The target is a bacterial protein containing a PadR transcription regulator N-terminal domain.

Target sequence: MSEPTRGLLPGTVDLVILQTLTQGPLHGFGVSRSIQARSEGALELQDAALYQALHRMERAGWIEAEWGVSDKGRRAKFYHLTAEGHRQLEQEVGFWRRYAEAVFKVLEPVASEG

Starting antibody Fv, with heavy (HC) and light (LC) chains each numbered sequentially: VH: QVQLQESGPGLVKPSETLSLTCTVSGFSVSDHARHWVRQAPGKGLEWLGVIYKSGDIDYNTPFTSRLTISVDTSKNQFSLKLSSVTAADTAVYYCARTHVNRFDHWGQGTLVTVSS VL: EIVLTQSPDFQSVTPKEKVTITCRASQSIGTSLHWYQQKPDQSPKLLIKHATTLVSGIPSRFSGSGSGTDFTLTINSLEAEDAATYYCQQYYGTPATFGQGTKLEIK

Backbone model:
Amino acid sequence: MSEPTRGLLPGTVDLVILQTLTQGPLHGFGVSRSIQARSEGALELQDAALYQALHRMERAGWIEAEWGVSDKGRRAKFYHLTAEGHRQLEQEVGFWRRYAEAVFKVLEPVASEG
Amino acid sequence: QVQLQESGPGLVKPSETLSLTCTVSGFSVSDHARHWVRQAPGKGLEWLGVIYKSGDIDYNTPFTSRLTISVDTSKNQFSLKLSSVTAADTAVYYCARTHVNRFDHWGQGTLVTVSS
Amino acid sequence: EIVLTQSPDFQSVTPKEKVTITCRASQSIGTSLHWYQQKPDQSPKLLIKHATTLVSGIPSRFSGSGSGTDFTLTINSLEAEDAATYYCQQYYGTPATFGQGTKLEIK
């Protein structure tokens, strides 16, 4: 089993892909580039992990795909967030926010700093 | 050939239940999100609810207490029941499906009149 | 809920004219918007997907533009058969919502 993708915590792959697709449909390379750009290079998702996640999400009904033409005129498979996908994203964001808040509470000094 | 066809009574008395069935051909009901949309005479389109591919159902908020949507996979059909109808529920009722968030196929629509 | 407001509600137009219909969203929806045409006694028909992409089989006189909150459907050189009601529809959030419609009539 390979190591996790650099800068990407286990269990966050679906979250970042779903969030990326909220602004409109993208092909797989576009999803990968958007994640890297928006995280300022901190998150990198390798192609194999990306397409495995996209396939899983299609089976779950969170995304749907159709062929279209990219900005460079090439035929590409574009992924669209479904209504079910939006609901899943909301749940994932909510969970992650609560988890992150809990972790930071443990990390803060005992005497509150202003 | 993807087709959707609404069927059911065209006249319903006030306070009774409006019941419609959509029969689907050219695709399986489980392969696409399926919707009910209505249009009162001279008015715009009003979305009522959806059955997702997963089987989960969402209703438009004003209808949550009166609307039931169901599916019969063996007959390739899905249905709508709207209880306690009034004259305000008189409309053309459409069944439709979505693919990539677009309503790409619609039934022909059926007029249901709520009248005494 | 995301509200879509179309303008105008109604327009009487002359054949061959350029017609512009707008749709404004109550929040940014990126390009998650479609345009539909509905002729009398017919179900809606998809014209423009994803704000700007013309659907196969739709005449090239139709075009869409915009992103974020402001969207436009344009008909270059109106034909008599284009008399219909036009709806925008967002798919950014649930529930799916439609604009109130813009009715075009031929003078």

All structures and binding outcomes here are computed predictions, not measurements.

Problem: After HC Ser54 to Gly, His99 to Asn and Asn101 to Ile, how well is the antibody predicted to bind?

Solution: Far less well than the template, the best design so far, according to the prediction. In the template, HC Ser54 in CDR-H2 hydrogen-bonds to target Glu84. In CDR-H3, Asn101 bonds to the backbone of target Leu81, while His99 only grazes the surface. Gly and Ile cannot make side-chain hydrogen bonds, which may explain why the mutant has no reliable pose.

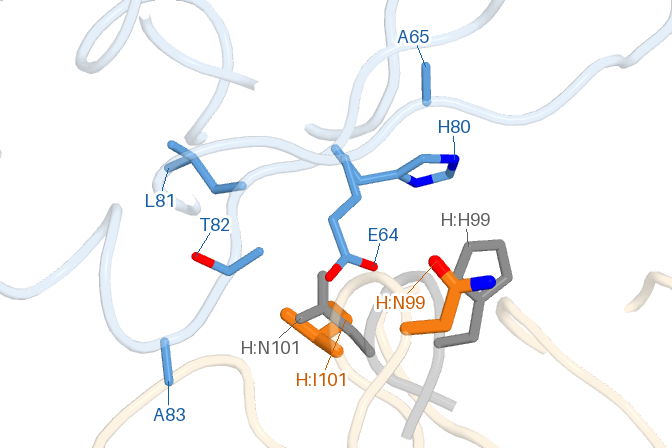
HC Asn101 to Ile and His99 to Asn near target Leu81 and Glu64, with old side chains gray, new ones orange and target residues blue. Each close-up shows one of several predicted models, with close polar atoms joined by dashes; the discussion ignores those that don't recur across predictions.

Problem: Would you expect HC Asp58 to Asn and LC Tyr92 to Arg to loosen the antibody's hold?

Solution: No, the predicted hold is about the same. HC position 58 loses its salt bridge to target Arg87. LC position 92, in CDR-L3, stops packing against target Thr22 but keeps its backbone hydrogen bond to His86. The lost contacts seem dispensable, and the template stays.

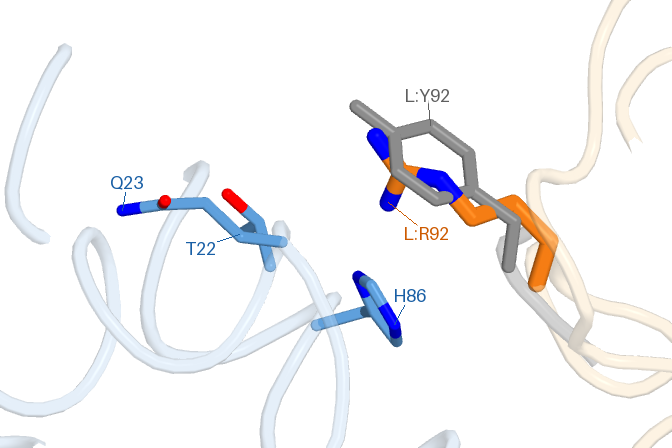
LC Tyr92 to Arg near target Thr22 and His86.

Problem: What is the expected outcome of HC Asn101 to Tyr with LC Thr31 to Tyr?

Solution: Predicted binding is much impaired, and no dependable pose emerges. LC Thr31, in CDR-L1, only brushes target Gly24 and Pro25. A bulky ring may not fit where HC Asn101 reaches the backbone of target Leu81, though either mutation could be responsible.

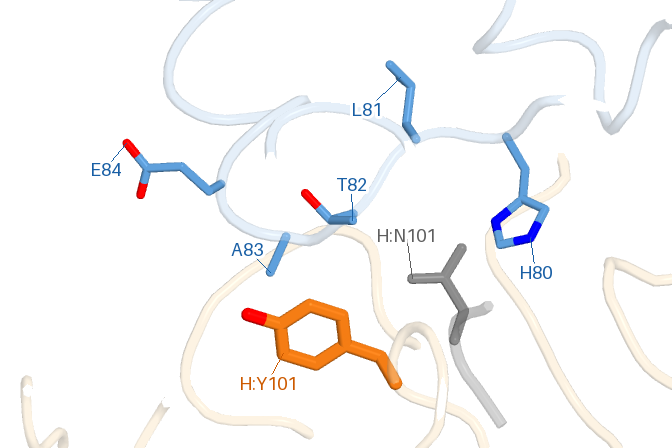
HC Asn101 to Tyr near target His80, Leu81 and Thr82.

Problem: HC Ser54 to Asn with LC Tyr91 to Arg: good or bad for binding?

Solution: Good; predicted affinity rises, and this mutant becomes the template. LC Tyr91 hardly reaches target His86, whereas Arg packs against target Ala83. HC position 54 loses its hydrogen bond to target Glu84, and LC Tyr92 its backbone bond to His86, but HC Asp56 no longer sits near the like-charged Glu84. New packing and less repulsion may outweigh the losses.

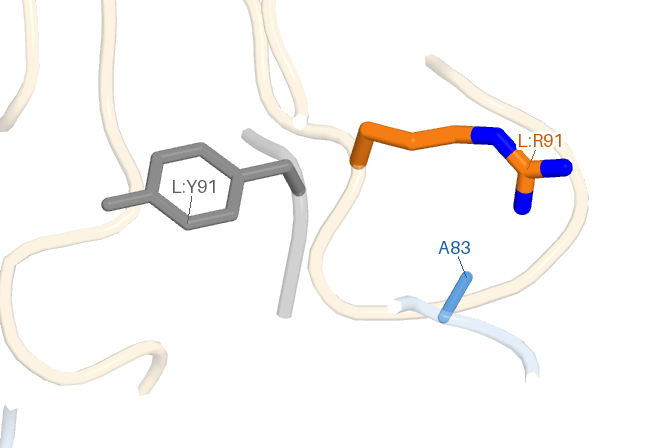
LC Tyr91 to Arg near target Ala83, with the old binder overlaid on the new pose.

Problem: Is binding expected to weaken after HC Tyr52 to Phe with LC Arg91 to Tyr and Thr94 to Glu?

Solution: Yes, predicted binding is far weaker, with no settled pose. Phe lacks the hydroxyl through which HC Tyr52 probably makes its hydrogen bond to target Arg87. LC Arg91, which packs against target Ala83, is also replaced, and LC position 94 gains a charge at the edge of Ala83 and Arg87. These effects cannot be separated.

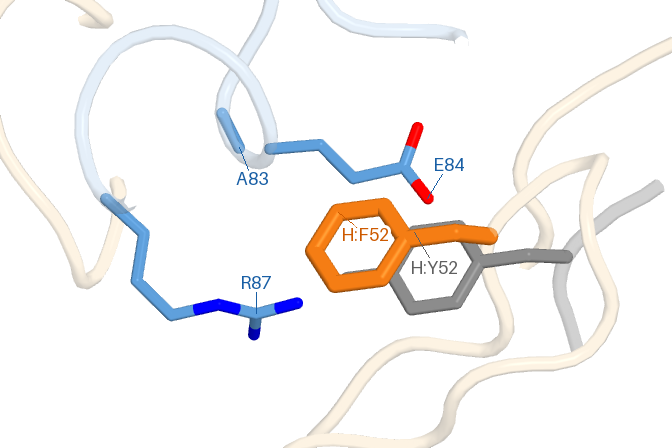
HC Tyr52 to Phe near target Ala83, Glu84 and Arg87.

Problem: After HC Tyr52 to His, HC Val100 to Asn and LC Tyr92 to Thr, how well is the antibody predicted to bind?

Solution: Probably far less well; the model cannot place it reliably. In the template, HC Val100 lies against the target's strand residues Glu64, Glu66 and His80, its backbone bonded to Glu64. Polar Asn may suit that seat poorly. The replaced tyrosines also hydrogen-bond to the target, HC Tyr52 to Arg87 and LC Tyr92 to His86.

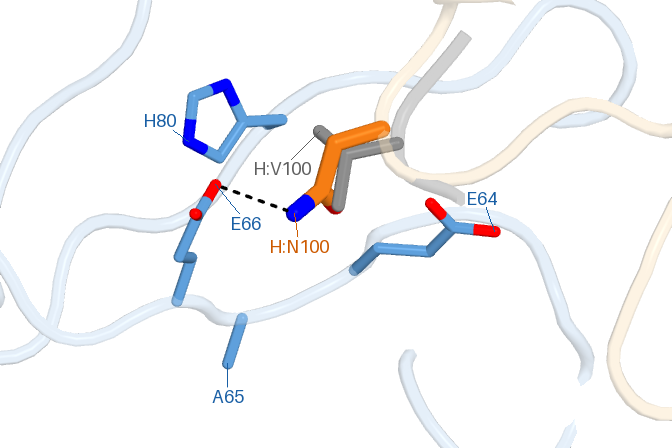
HC Val100 to Asn near target Glu64, Glu66 and His80.

Problem: Would you expect HC Val100 to Thr, HC Arg102 to Gln and LC Arg91 to Ser to loosen the hold?

Solution: Yes, the modelled hold loosens greatly and the pose becomes uncertain. Neutral Gln cannot keep HC Arg102's salt bridge to target Glu66, and Ser offers less bulk against target Ala83. Thr preserves valine's shape but puts a hydroxyl into a packed site. All three may contribute.

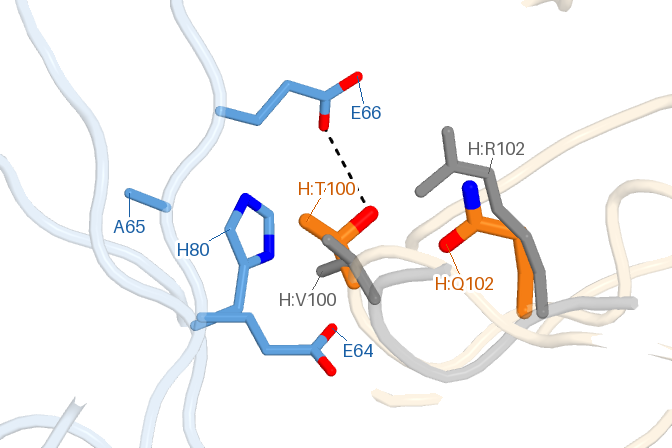
HC Val100 to Thr and Arg102 to Gln near target Glu64, Glu66 and His80.

Problem: What is the expected outcome of HC Asn54 to Ser with LC Arg91 to His?

Solution: Predicted binding is improved, making this the template. HC Ser54 regains its hydrogen bond to target Glu84, although HC Asp56 again approaches that acid. LC His91 keeps the packing against target Ala83. The only difference from the start is now LC His91, so His appears preferable to Tyr in this background.

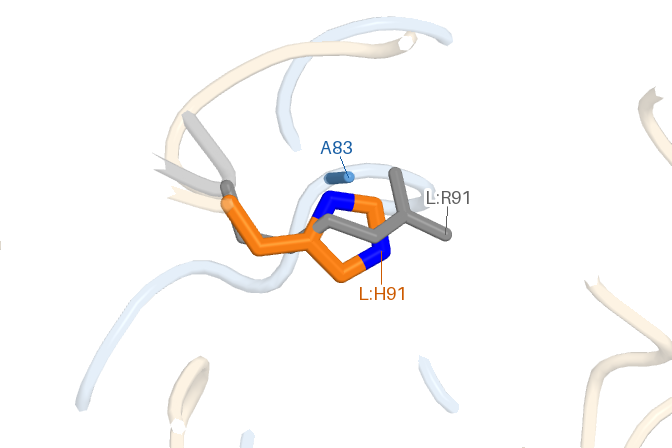
LC Arg91 to His near target Ala83.

Problem: HC His99 to Tyr, Val100 to Tyr and Arg102 to His: good or bad for binding?

Solution: Bad; predicted binding drops sharply, leaving no trustworthy pose. HC His99 makes little contact, but Tyr may be too large for Val100's place against target Glu66 and His80. Shorter, mostly neutral His is also unlikely to maintain HC Arg102's salt bridge to Glu66.

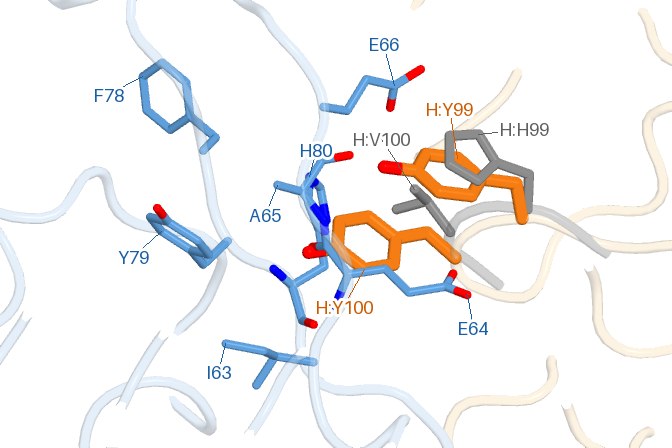
HC Val100 to Tyr and His99 to Tyr, overlaid on the template's pose, near target Glu64, Glu66 and His80.

Problem: Is binding expected to weaken after HC His99 to Trp with LC Gly93 to Tyr?

Solution: Yes, predicted binding is weaker. Both positions go from glancing contact to packing, HC Trp99 against target Glu64 and LC Tyr93 against target His86, and HC Asp56 gains a salt bridge to target Arg87. However, HC Val100 stops packing against target Glu66. The large rings may disturb the fit, though the contacts alone do not settle this.

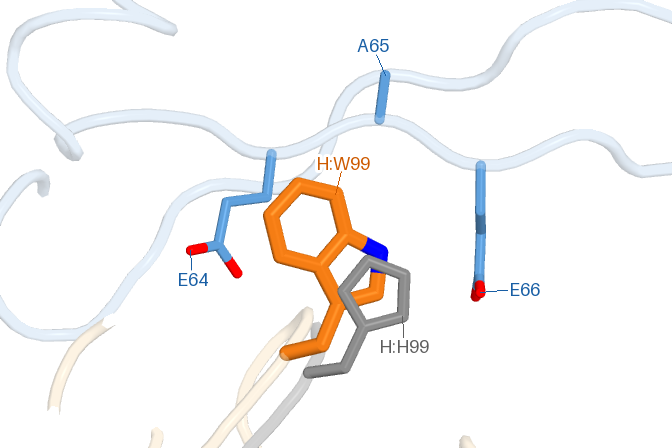
HC His99 to Trp near target Glu64, Ala65 and Glu66.

Problem: After HC Tyr52 to Val, HC Asp56 to Leu and LC Lys49 to Leu, how well is the antibody predicted to bind?

Solution: Probably far less well, with no convincing modelled pose. Replacing HC Asp56 should relieve repulsion from target Glu84, but the HC Tyr52 ring resting on Glu84 goes too. So does the salt bridge from LC Lys49, a framework residue, to target Glu66. These losses plausibly dominate.

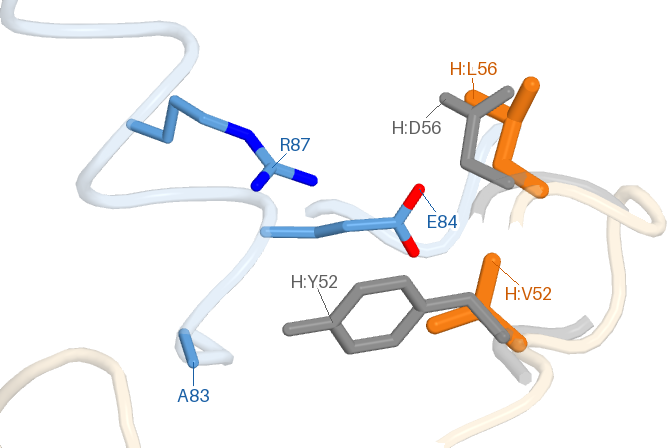
HC Tyr52 to Val and Asp56 to Leu, overlaid on the template's pose, near target Glu84 and Arg87.

Problem: Would you expect HC Arg102 to Met with LC Tyr92 to Thr and Gly93 to Lys to loosen the hold?

Solution: No, the predicted hold tightens, and this becomes the template. LC Lys93 forms a salt bridge to target Glu90. HC His99 and Val100 gain packing against target Glu64, and His99 bonds to the backbone of target Ala65. Together these apparently outweigh losing HC Arg102's salt bridge to target Glu66 and LC Tyr92's packing against target His86.

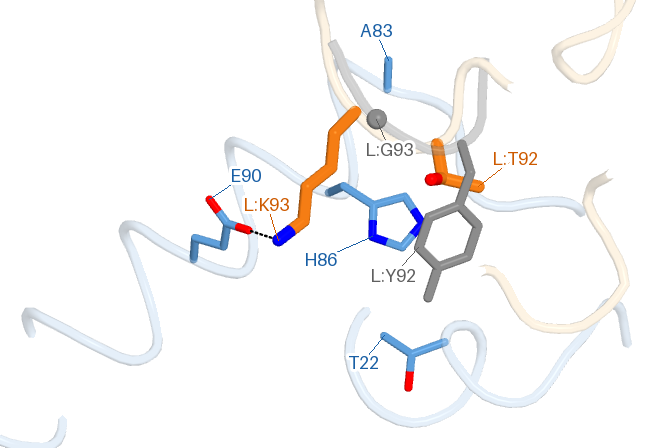
LC Tyr92 to Thr and Gly93 to Lys near target His86 and Glu90.

Problem: What is the expected outcome of HC His99 to Arg, HC Met102 to Arg and LC His91 to Tyr?

Solution: Predicted binding is improved, and all three mutations join the template. HC Arg102 restores the salt bridge to target Glu66, HC Arg99 keeps the bond to target Ala65, and LC Tyr91 still rests on target Ala83. HC Tyr52 and Asp56 gain packing against target Arg87, and HC Lys53 against target Gly61. Meanwhile, HC positions 99 and 100 lose packing against target Glu64, and LC Lys93 loses its salt bridge. Extra positive charge beside the acidic strand may tip the balance.

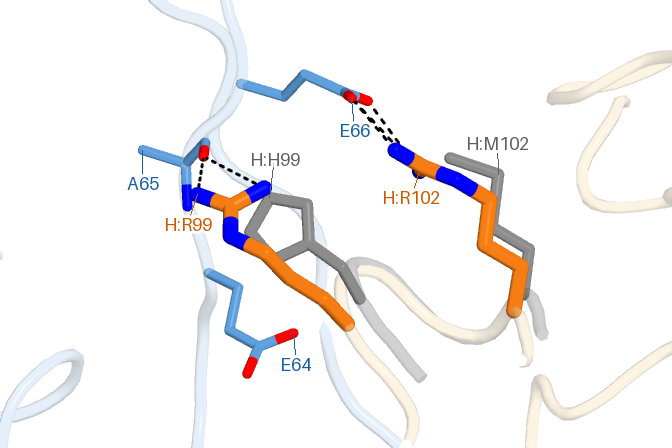
HC His99 to Arg and Met102 to Arg near target Glu64, Ala65 and Glu66.

Problem: HC Asp58 to Tyr, HC Val100 to Thr and LC Thr92 to Ser: good or bad for binding?

Solution: Bad; computed binding falls steeply and the pose is unresolved. HC Asp58 and LC Thr92 only skim the target, so suspicion falls on added polarity where HC Val100 meets target Glu66 and His80. Crowding by the new Tyr near target Arg87 is also possible.

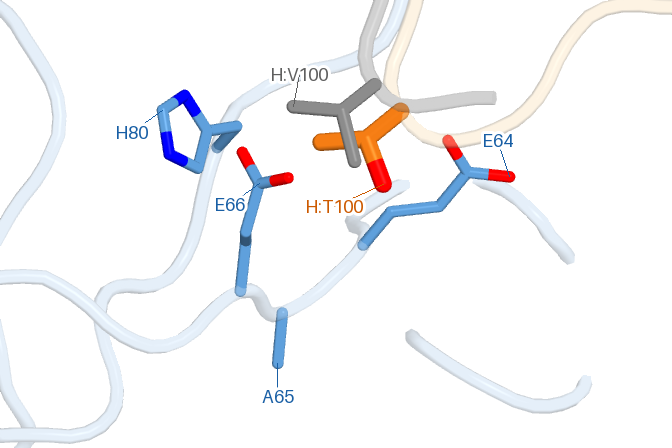
HC Val100 to Thr, overlaid on the template's pose, near target Glu64, Glu66 and His80.

Problem: Is binding expected to weaken after HC Arg99 to Phe, HC Val100 to Glu and LC Thr92 to Tyr?

Solution: Yes, predicted binding is much weaker, without a credible pose. HC Glu100 would put a negative charge beside target Glu64 and Glu66, probably repelling them. Phe has no side-chain donor for the backbone of target Ala65, to which HC Arg99 bonds. LC Tyr92, present in earlier templates, is a less likely cause.

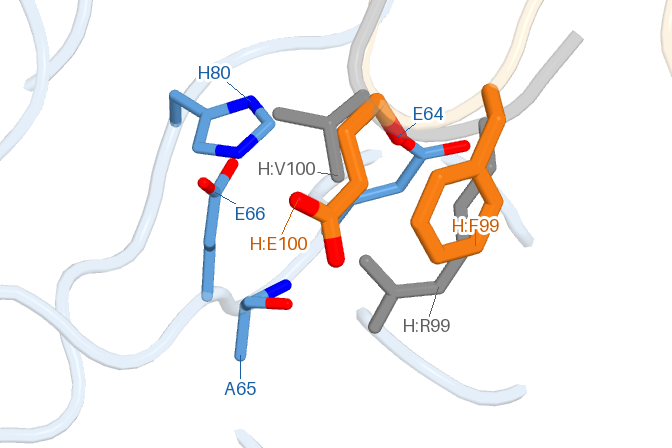
HC Val100 to Glu and Arg99 to Phe near target Glu64, Ala65 and Glu66.

The best design carries HC His99 to Arg, LC Tyr92 to Thr and LC Gly93 to Lys, and is predicted to bind far better than the start: VH: QVQLQESGPGLVKPSETLSLTCTVSGFSVSDHARHWVRQAPGKGLEWLGVIYKSGDIDYNTPFTSRLTISVDTSKNQFSLKLSSVTAADTAVYYCARTRVNRFDHWGQGTLVTVSS VL: EIVLTQSPDFQSVTPKEKVTITCRASQSIGTSLHWYQQKPDQSPKLLIKHATTLVSGIPSRFSGSGSGTDFTLTINSLEAEDAATYYCQQYTKTPATFGQGTKLEIK

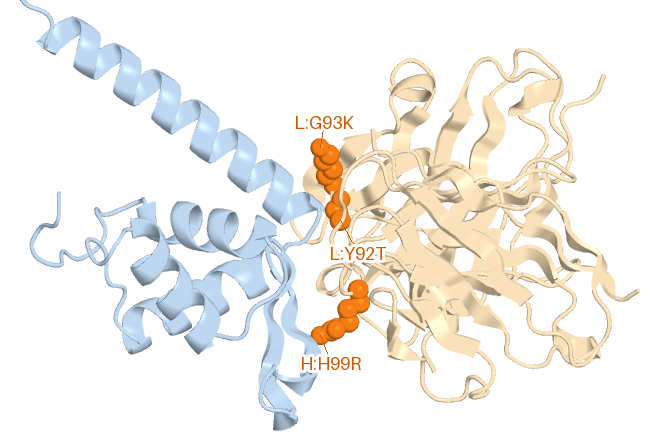
The final complex, with the target pale blue, the binder pale orange and side chains that differ from the start as orange spheres.

Against the target's strands, the predictions favor compact, nonpolar Val at HC 100, with HC Arg99 and Asn101 hydrogen-bonding to the target backbone. Positive charge suits this acidic patch: HC Arg102 and LC Lys49 pair with target Glu66, and LC His50 adds a hydrogen bond. Against the target's helix, they favor HC Tyr52 on Glu84 and Arg87, a small donor such as Ser at HC 54, His or Tyr at LC 91 on Ala83, and LC Lys93 on His86.

They argue against polar, acidic or bulky residues at HC 100, and against replacing HC Tyr52 or Asn101. Every such mutant fares far worse, although each carries other mutations, so no single position is proven essential.